# Designing a minibinder against a maleylpyruvate isomerase N-terminal domain-containing protein

The target is the maleylpyruvate isomerase N-terminal domain-containing protein from Euzebyales, and the binder is an 83-residue minibinder. Every structure and every outcome below is computed, not measured, so whether any of these designs really binds is unknown.

Target sequence: MTSADELRGRNRDLDRQLRELVATVPDERLRDAAGAGEWTLAENLAHIAEFPRYFAREITRMVAADADVEVGRTHEHPERNEAIAAAESKDRGQLSAAIDAALDEMANALGLVSDDDLRRVFTNRKYGQEPLTAYLQRYVLGHKAAHVDQLRRTLAAVAR

Starting design: GVLSPEELRRKAREPVELNKPEVKRLGLTEEEVREIAEEVLEELIEEFIVKGKGKEMTHDEQVDYFAYRFRQRMLEKAREKAA

The predicted pose of the binder on its target:
Amino acid sequence: MTSADELRGRNRDLDRQLRELVATVPDERLRDAAGAGEWTLAENLAHIAEFPRYFAREITRMVAADADVEVGRTHEHPERNEAIAAAESKDRGQLSAAIDAALDEMANALGLVSDDDLRRVFTNRKYGQEPLTAYLQRYVLGHKAAHVDQLRRTLAAVAR
Amino acid sequence: GVLSPEELRRKAREPVELNKPEVKRLGLTEEEVREIAEEVLEELIEEFIVKGKGKEMTHDEQVDYFAYRFRQRMLEKAREKAA
């Protein structure tokens, strides 16, 4: 079983990759997208600034709970969609600062997680009962990795 | 990007597999689960591709949404059988 320290290490590596990518986003391309109907760079950054905060709050609640709690959101969640919609009004500096804060909040939440916590079982609205480690691997590591890849692809597309 | 029907079907295998212990507890047959999975896949292909709703989602969100709908449909079917 992957340890809490190992999960924190993988998270730090993803955060490093993400911060490096964000640093390369050109101000003049912020409103560009890879194609019609796809998210702009700004929208990608806004979501990246939002989801770590949401999942950090859920992790904190899960760790603090004495009993099973039901967790997991869908893409229809208002905070997700409001953050993406608000990207239009934000500049690169605002988005970058928000991302830094969100990543710090997630790192802090992961700091609360013990090896014993990883084995505790919770109810995921999407996958049923699963241990905390599965939730973290999916929504902290997997989801972040997917967004690192998406940001990388969008940057490459708009640079052409 | 939006997952193609083939990609969504392939990636949907994991959520279906992860729910199998609960399928057994709920008293659903493998055939019922297969039918539910196919029904949800067909619905989401329509929603994501034909109606364009998948363009607002990442690939992992599309798979997660399949997992959500599949699980809700399973729970609904189980309640119907218990009634």
């Amino acid at each position: 079983m992957t340890s809490a320290d190992e999960l924190r290490g993988r998270n730090r590596d993803l955060d490093r990759q993400l911060r490096e990518l964000v640093a390369t986003v050109p101000d003049e391309r912020l409103r560009d997208a890879a194609g019609a109907g796809e998210w702009t760079l700004a929208e990608n950054l806004a979501h990246i600034a939002e989801f770590p905060r949401y999942f950090a709050r859920e992790i904190t609640r899960m760790v603090a709970a004495d009993a099973d709690v039901e967790v997991g959101r869908t893409h229809e969640h208002p905070e997700r969609n409001e953050a993406i919609a608000a990207a239009e009004s934000k500049d690169r500096g605002q988005l970058s600062a928000a991302i830094d804060a969100a990543l710090d909040e997630m790192a802090n939440a992961l700091g609360l997680v013990s090896d014993d916590d990883l084995r505790r079982v919770f109810t995921n609205r999407k996958y049923g009962q699963e241990p905390l480690t599965a939730y973290l691997q999916r929504y902290v590591l997997g989801h972040k990795a997917a967004h690192v890849d998406q940001l990388r692809r969008t940057l490459a597309a708009v640079a052409r | 990007g939006v997952l193609s029907p083939e990609e969504l079907r392939r990636k949907a295998r994991e959520p279906v597999e992860l729910n199998k212990p609960e399928v057994k507890r709920l008293g659903l047959t493998e055939e019922e689960v297969r039918e539910i999975a196919e029904e949800v896949l067909e619905e989401l292909i329509e929603e994501f591709i034909v109606k364009g709703k998948g363009k607002e989602m990442t690939h992992d969100e599309q798979v997660d949404y399949f997992a959500y709908r599949f699980r809700q449909r399973m729970l609904e079917k189980a309640r119907e059988k218990a009634a």

In the predicted complex, the binder meets the target mainly through helix 3, the loop just before it, and one face of helix 1. From helix 1, P15 and L18 pack on the target's Y127. In the loop, the backbone of E56 hydrogen-bonds to R80, M57 packs on H75 and T58 on H147. Helix 3 does most of the polar work: D60 hydrogen-bonds to H143, E61 forms a salt bridge with R80, and D64 forms one with K126 while also hydrogen-bonding to Y127 and Y139. Y65, A67, Y68 and R71 fill in around T74, H75, E76, K126, Y127 and G128.

Each variant below is compared with the parent sequence, meaning the best design up to that point.

## 1. R25Q + R71N

This variant changes R25 in helix 1 to glutamine and R71 in helix 3 to asparagine. It ranks worse than the parent sequence, which stays as it was. R25 has no steady target contact, whereas R71 packs on K126 and G128. In the variant, neither new side chain is placed with confidence. Asparagine is much shorter than arginine, so lost reach at 71 may contribute, but the two substitutions are not separated.

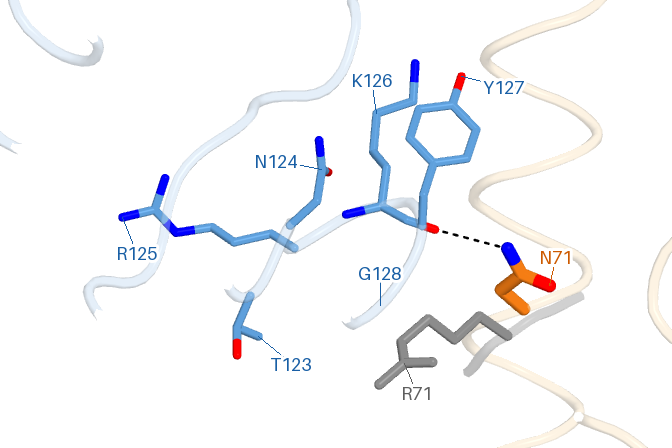
Close-up of R71N, with the old side chain in gray, the new one in orange and target residues T123, N124, R125, K126, Y127 and G128 in blue. Dashes in these pictures mark polar contacts in a single prediction; a bond that most other predictions lack is treated as absent in the text.

## 2. R25F + Q72H

Here R25 becomes phenylalanine and Q72, in helix 3, becomes histidine. The variant is expected to be a weaker binder, and the parent sequence is kept. R25 again starts without a steady contact, and Q72 only grazes the target's R125. Neither replacement settles into a reliable position. With so little contact to lose, the interface does not explain the result.

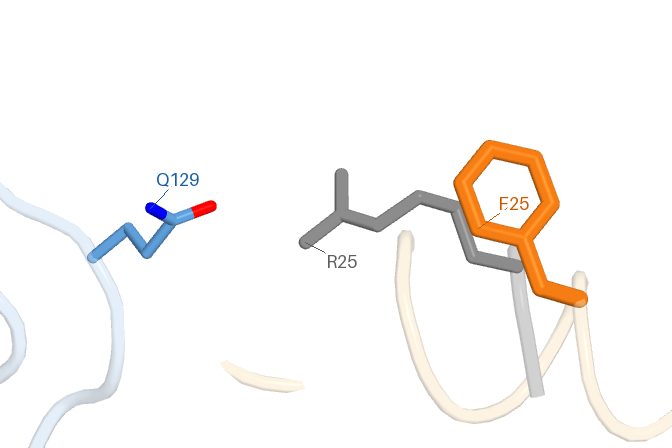
Close-up of R25F, laid onto the earlier design's pose, with target residue Q129.

## 3. R25I + Y65K

R25 becomes isoleucine, and Y65 in helix 3 becomes lysine. This pair underperforms the parent sequence in silico and is not carried forward. Y65 packs on T74, H75 and E76 of the target; K65 has no dependable placement, and nor does I25. Lysine could in principle pair with the acidic E76, so the contacts give no clear reason for the drop, nor do they show which substitution matters.

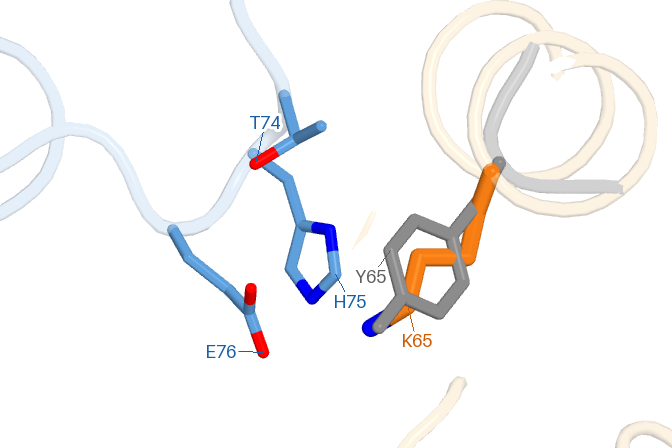
Close-up of Y65K, laid onto the earlier design's pose, with target residues T74, H75 and E76.

## 4. K55A + Y65F

K55, in the loop before helix 3, becomes alanine, while Y65 becomes phenylalanine. By the score the variant is inferior, so the parent sequence stands. K55 makes only slight contact with A36 and G37, and Y65 packs on T74, H75 and E76. Neither A55 nor F65 is modelled with confidence. Phenylalanine keeps the ring and loses only the hydroxyl, so the change at 65 is small; the loss of a long, charged side chain at 55 may matter too, but this pair cannot tell them apart.

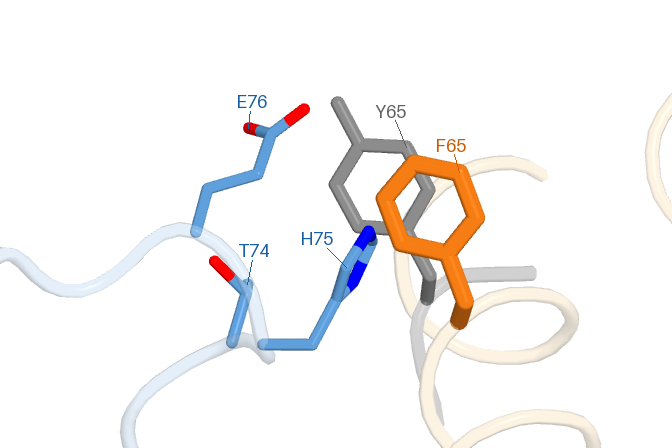
Close-up of Y65F, with target residues T74, H75 and E76.

## 5. A67P

A single substitution puts proline at position 67, within helix 3. It is predicted to bind worse than the parent sequence, which remains in place. A67 packs on K126 and Y127, and P67 has no trustworthy placement there. Proline generally disrupts the middle of a helix, so the likely problem is the helix that carries the contacts rather than the small contact itself.

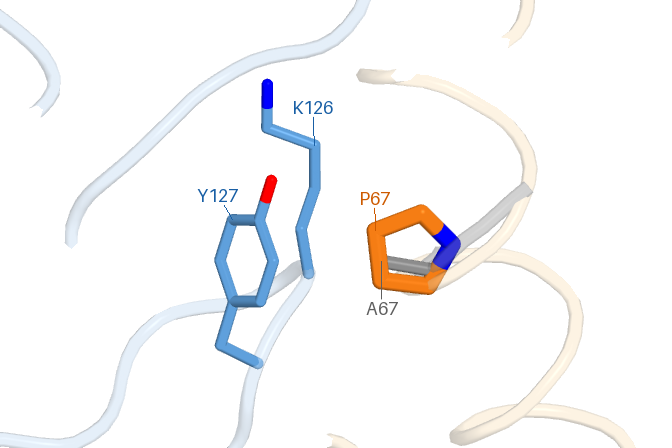
Close-up of A67P, with target residues K126 and Y127.

## 6. E56K

This substitution reverses the charge at position 56, in the loop leading into helix 3. It outperforms the parent sequence in silico and becomes the new parent. E56 contributes only a backbone hydrogen bond to R80. K56 keeps that bond, and its side chain adds a salt bridge with E43 and packing on W39. Nearby, the K55 side chain now hydrogen-bonds to the backbone of A36 and packs on E38, and Y65 hydrogen-bonds to the target's E76. The simplest inference is that a positive charge suits this acidic patch.

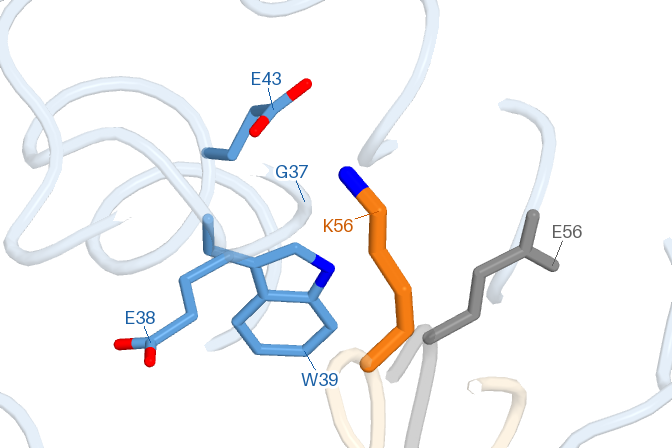
Close-up of E56K, with target residues G37, E38, W39 and E43.

## 7. E61D

Position 61 in helix 3 keeps its negative charge but loses one methylene. The variant ranks worse, and the parent sequence with K56 is retained. D61 still forms the salt bridge with R80, but the packing of E61 on H143 is gone. Also missing are D60's hydrogen bond to H143, K56's backbone bond to R80 and K55's packing on E38. Charge alone therefore seems insufficient here; the shorter side chain probably reaches less well.

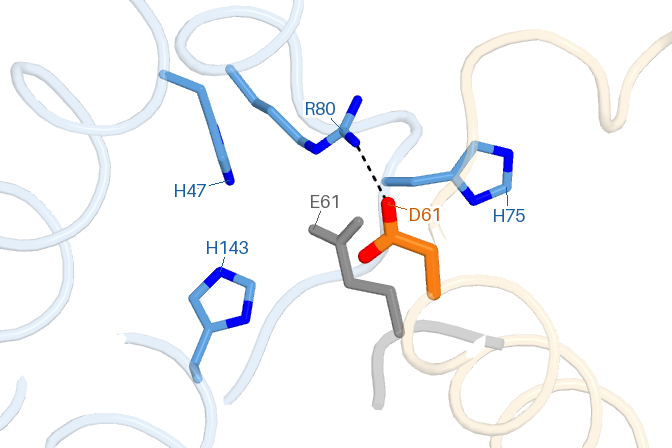
Close-up of E61D, with target residues H47, H75, R80 and H143.

## 8. V2A + E76A

Both substitutions are in the binder: V2 near the N-terminus and E76 in helix 3, not to be confused with the target's own E76. The variant is superior by the score, and both alanines join the parent sequence. None of the four side chains, old or new, has a steady target contact. The one recorded gain is a hydrogen bond from the backbone of G1 to Q150. That is next door to A2, but the contacts do not show which substitution helps.

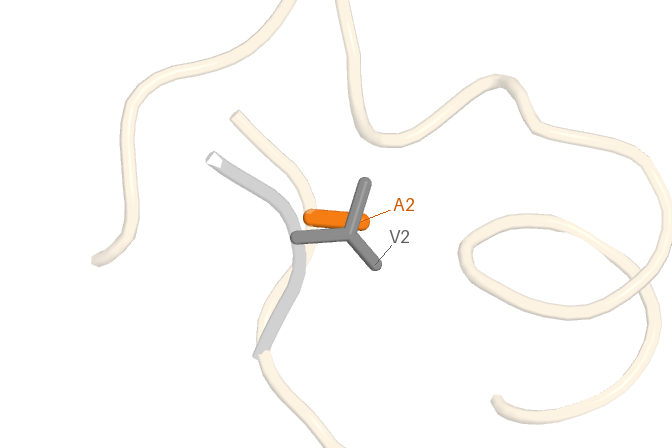
Close-up of V2A, where no target residue is near enough to be drawn.

## 9. N19L

N19, in helix 1, becomes leucine. Alone, this substitution ranks far worse than the parent sequence and is dropped. N19 just brushes Y127, and L19 is not confidently placed. A nonpolar side chain beside an aromatic ring is reasonable chemistry, so the contacts leave the size of this fall unexplained.

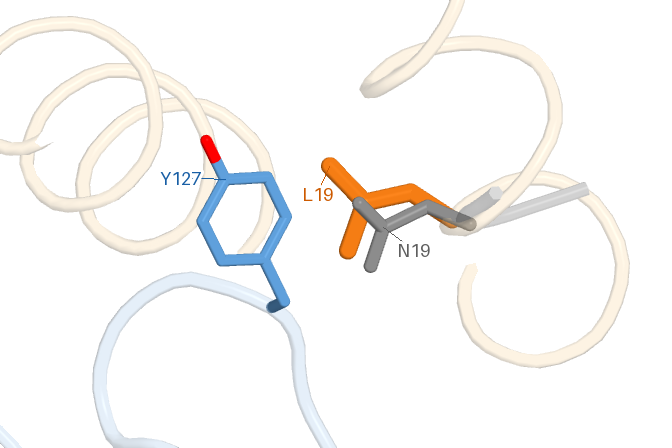
Close-up of N19L, laid onto the earlier design's pose, with target residue Y127.

## 10. A67R

Position 67 now receives arginine, alone. The variant is expected to be a far weaker binder, leaving the parent sequence untouched. A67 packs on K126 and Y127; R67 finds no credible position. Arginine brings both bulk and a positive charge to a spot beside the positively charged K126, which plausibly explains the loss.

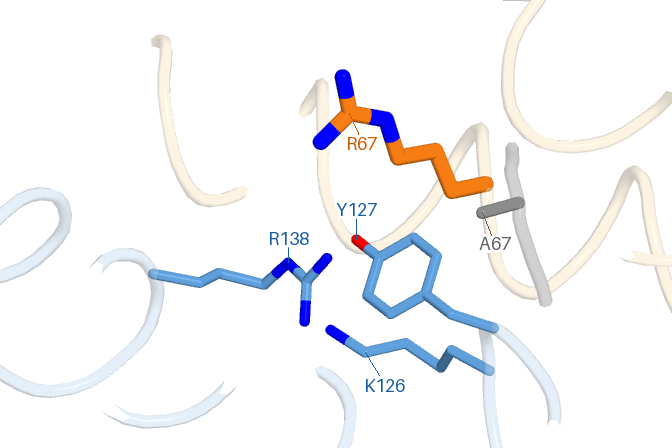
Close-up of A67R, with target residues K126, Y127 and R138.

## 11. K55T + D64V

K55 becomes threonine and D64, in helix 3, becomes valine. Together they are predicted to bind far worse, and the parent sequence holds. The K55 side chain hydrogen-bonds to the backbone of A36 and packs on G37 and E38. D64 forms a salt bridge with K126 and hydrogen bonds to Y127 and Y139. Neither T55 nor V64 is placed reliably. Valine cannot replace D64's charge or hydrogen bonds, a likely contributor, though the K55 change clouds the verdict.

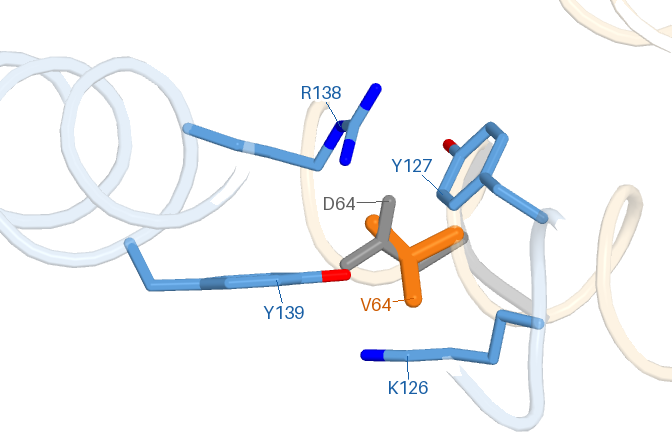
Close-up of D64V, laid onto the earlier design's pose, with target residues K126, Y127, R138 and Y139.

## 12. D60Q + Y65E

Both changes are in helix 3, where D60 becomes glutamine and Y65 becomes glutamate. The pair ranks far worse than the parent sequence and goes no further. D60 hydrogen-bonds to and packs on H143; Q60 turns instead to Y127 and R138. E65 hydrogen-bonds to H75 but no longer packs on T74 or E76. Elsewhere, G1's bond to Q150, L18's packing on Y127 and K56's salt bridge with E43 disappear. Losing the negative charge beside H143 may hurt, but the substitutions are not tested apart.

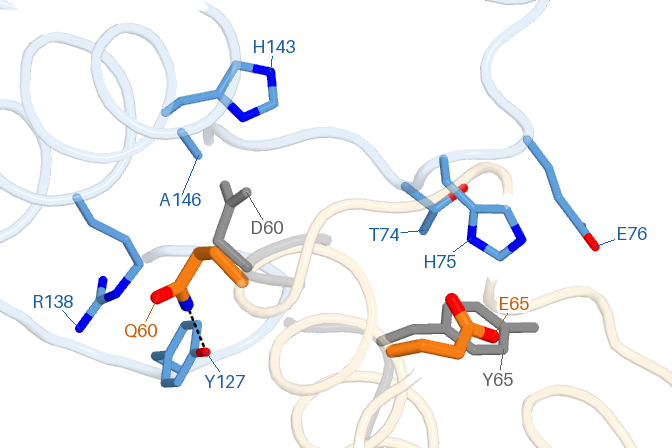
Close-up of Y65E and D60Q, with target residues T74, H75, E76, Y127, R138, H143 and A146.

## 13. M57F + Y68W

M57, in the loop, becomes phenylalanine, and Y68, in helix 3, becomes tryptophan. This variant underperforms in silico, so the parent sequence does not change. Both new side chains keep the old partners: F57 packs on H75, and W68 on T74 and K126. E61 even gains hydrogen bonds to H47 and H147, and T58 packs on Q150. Against that, K56 loses both its salt bridge with E43 and its backbone bond to R80, and D60 no longer packs on H143. The added bulk may shift these neighbors.

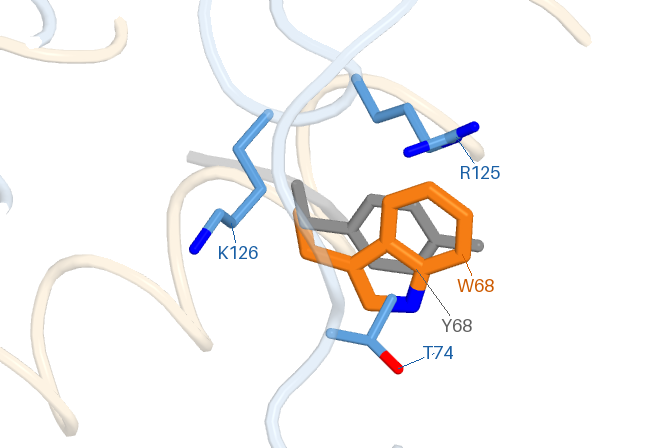
Close-up of Y68W, with target residues T74, R125 and K126.

## 14. M57S + D64E

M57 becomes serine and D64 becomes glutamate. By the score, the variant is far inferior, and the parent sequence is kept. M57 packs on H75, while D64 bonds to K126, Y127 and Y139; neither replacement has a dependable position. Glutamate preserves the charge but is longer, and serine is small and polar where methionine offered a nonpolar surface. Either could be at fault.

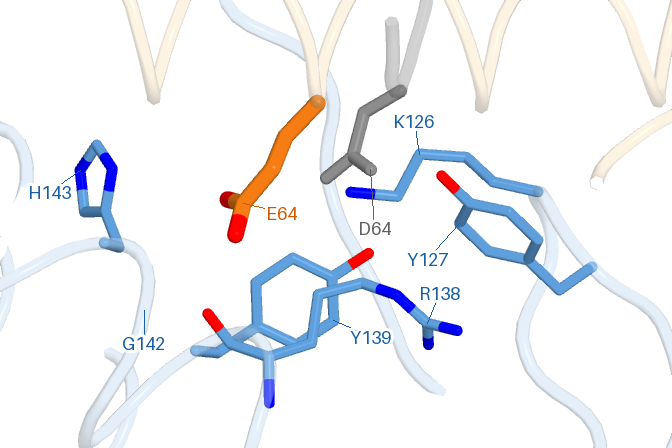
Close-up of D64E, laid onto the earlier design's pose, with target residues K126, Y127, R138, Y139, G142 and H143.

## 15. N19L + Y65A

N19L returns, now joined by Y65A in helix 3. The pair is expected to be a stronger binder than the parent sequence and replaces it. L19 now packs on Y127, whereas A65 merely touches H75, giving up Y65's packing on T74, H75 and E76. Y68 additionally packs on R125, and the R71 side chain hydrogen-bonds to that residue's backbone. Trimming position 65 may give its neighbors room to settle, but Y65A is never tested alone.

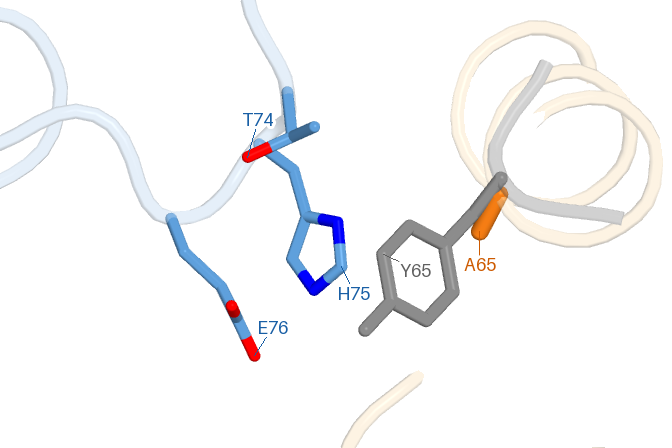
Close-up of Y65A, with target residues T74, H75 and E76.

## The final design

The best design overall is this last one, carrying V2A, N19L, E56K, Y65A and E76A. It ranks far better than the starting design, and its interface is modelled with confidence.

Final sequence: GALSPEELRRKAREPVELLKPEVKRLGLTEEEVREIAEEVLEELIEEFIVKGKGKKMTHDEQVDAFAYRFRQRMLAKAREKAA

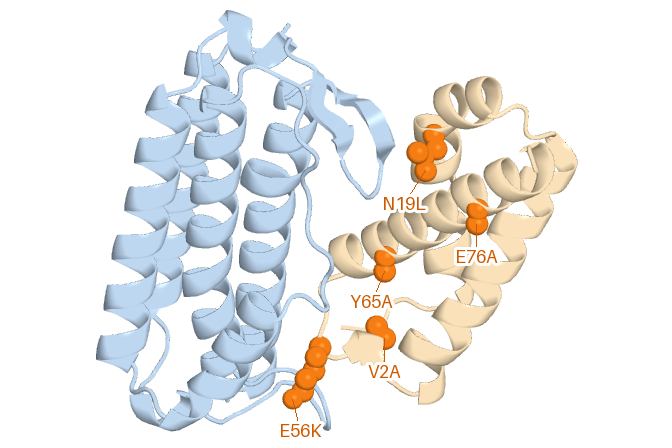
The whole final complex, with the target in pale blue, the binder in pale orange and the side chains that differ from the start as orange spheres.

## What this target wants from a binder

The predictions favor a charged core on the binder matched to the target's own charges. Lysine at 56 is the clearest case, tested alone: it reaches E43 and W39. Glutamate at 61 faces R80 and H143, and even aspartate is predicted to be worse. Aspartate at 64, facing K126, Y127 and Y139, and aspartate at 60, facing H143, look worth keeping, although each was changed only alongside another residue. The same doubt applies to K55, near A36 and E38.

Around that core, Y127 favors nonpolar neighbors: P15, L18 and, in the final setting, L19. Since N19L alone ranks far worse, leucine there should be considered together with alanine at 65. Position 65 ranks worse with lysine, phenylalanine or glutamate, always in pairs, and better only in the pair with alanine. M57 offers nonpolar contact to H75, and neither phenylalanine nor serine improves the pairs that contain it.

Position 67 should stay small: proline and arginine each fail alone in the predictions. Avoid helix breakers there, and avoid extra positive charge beside K126. R25 shows no steady contact, yet all three pairs that change it rank worse, so a residue without visible contacts is not automatically free to change.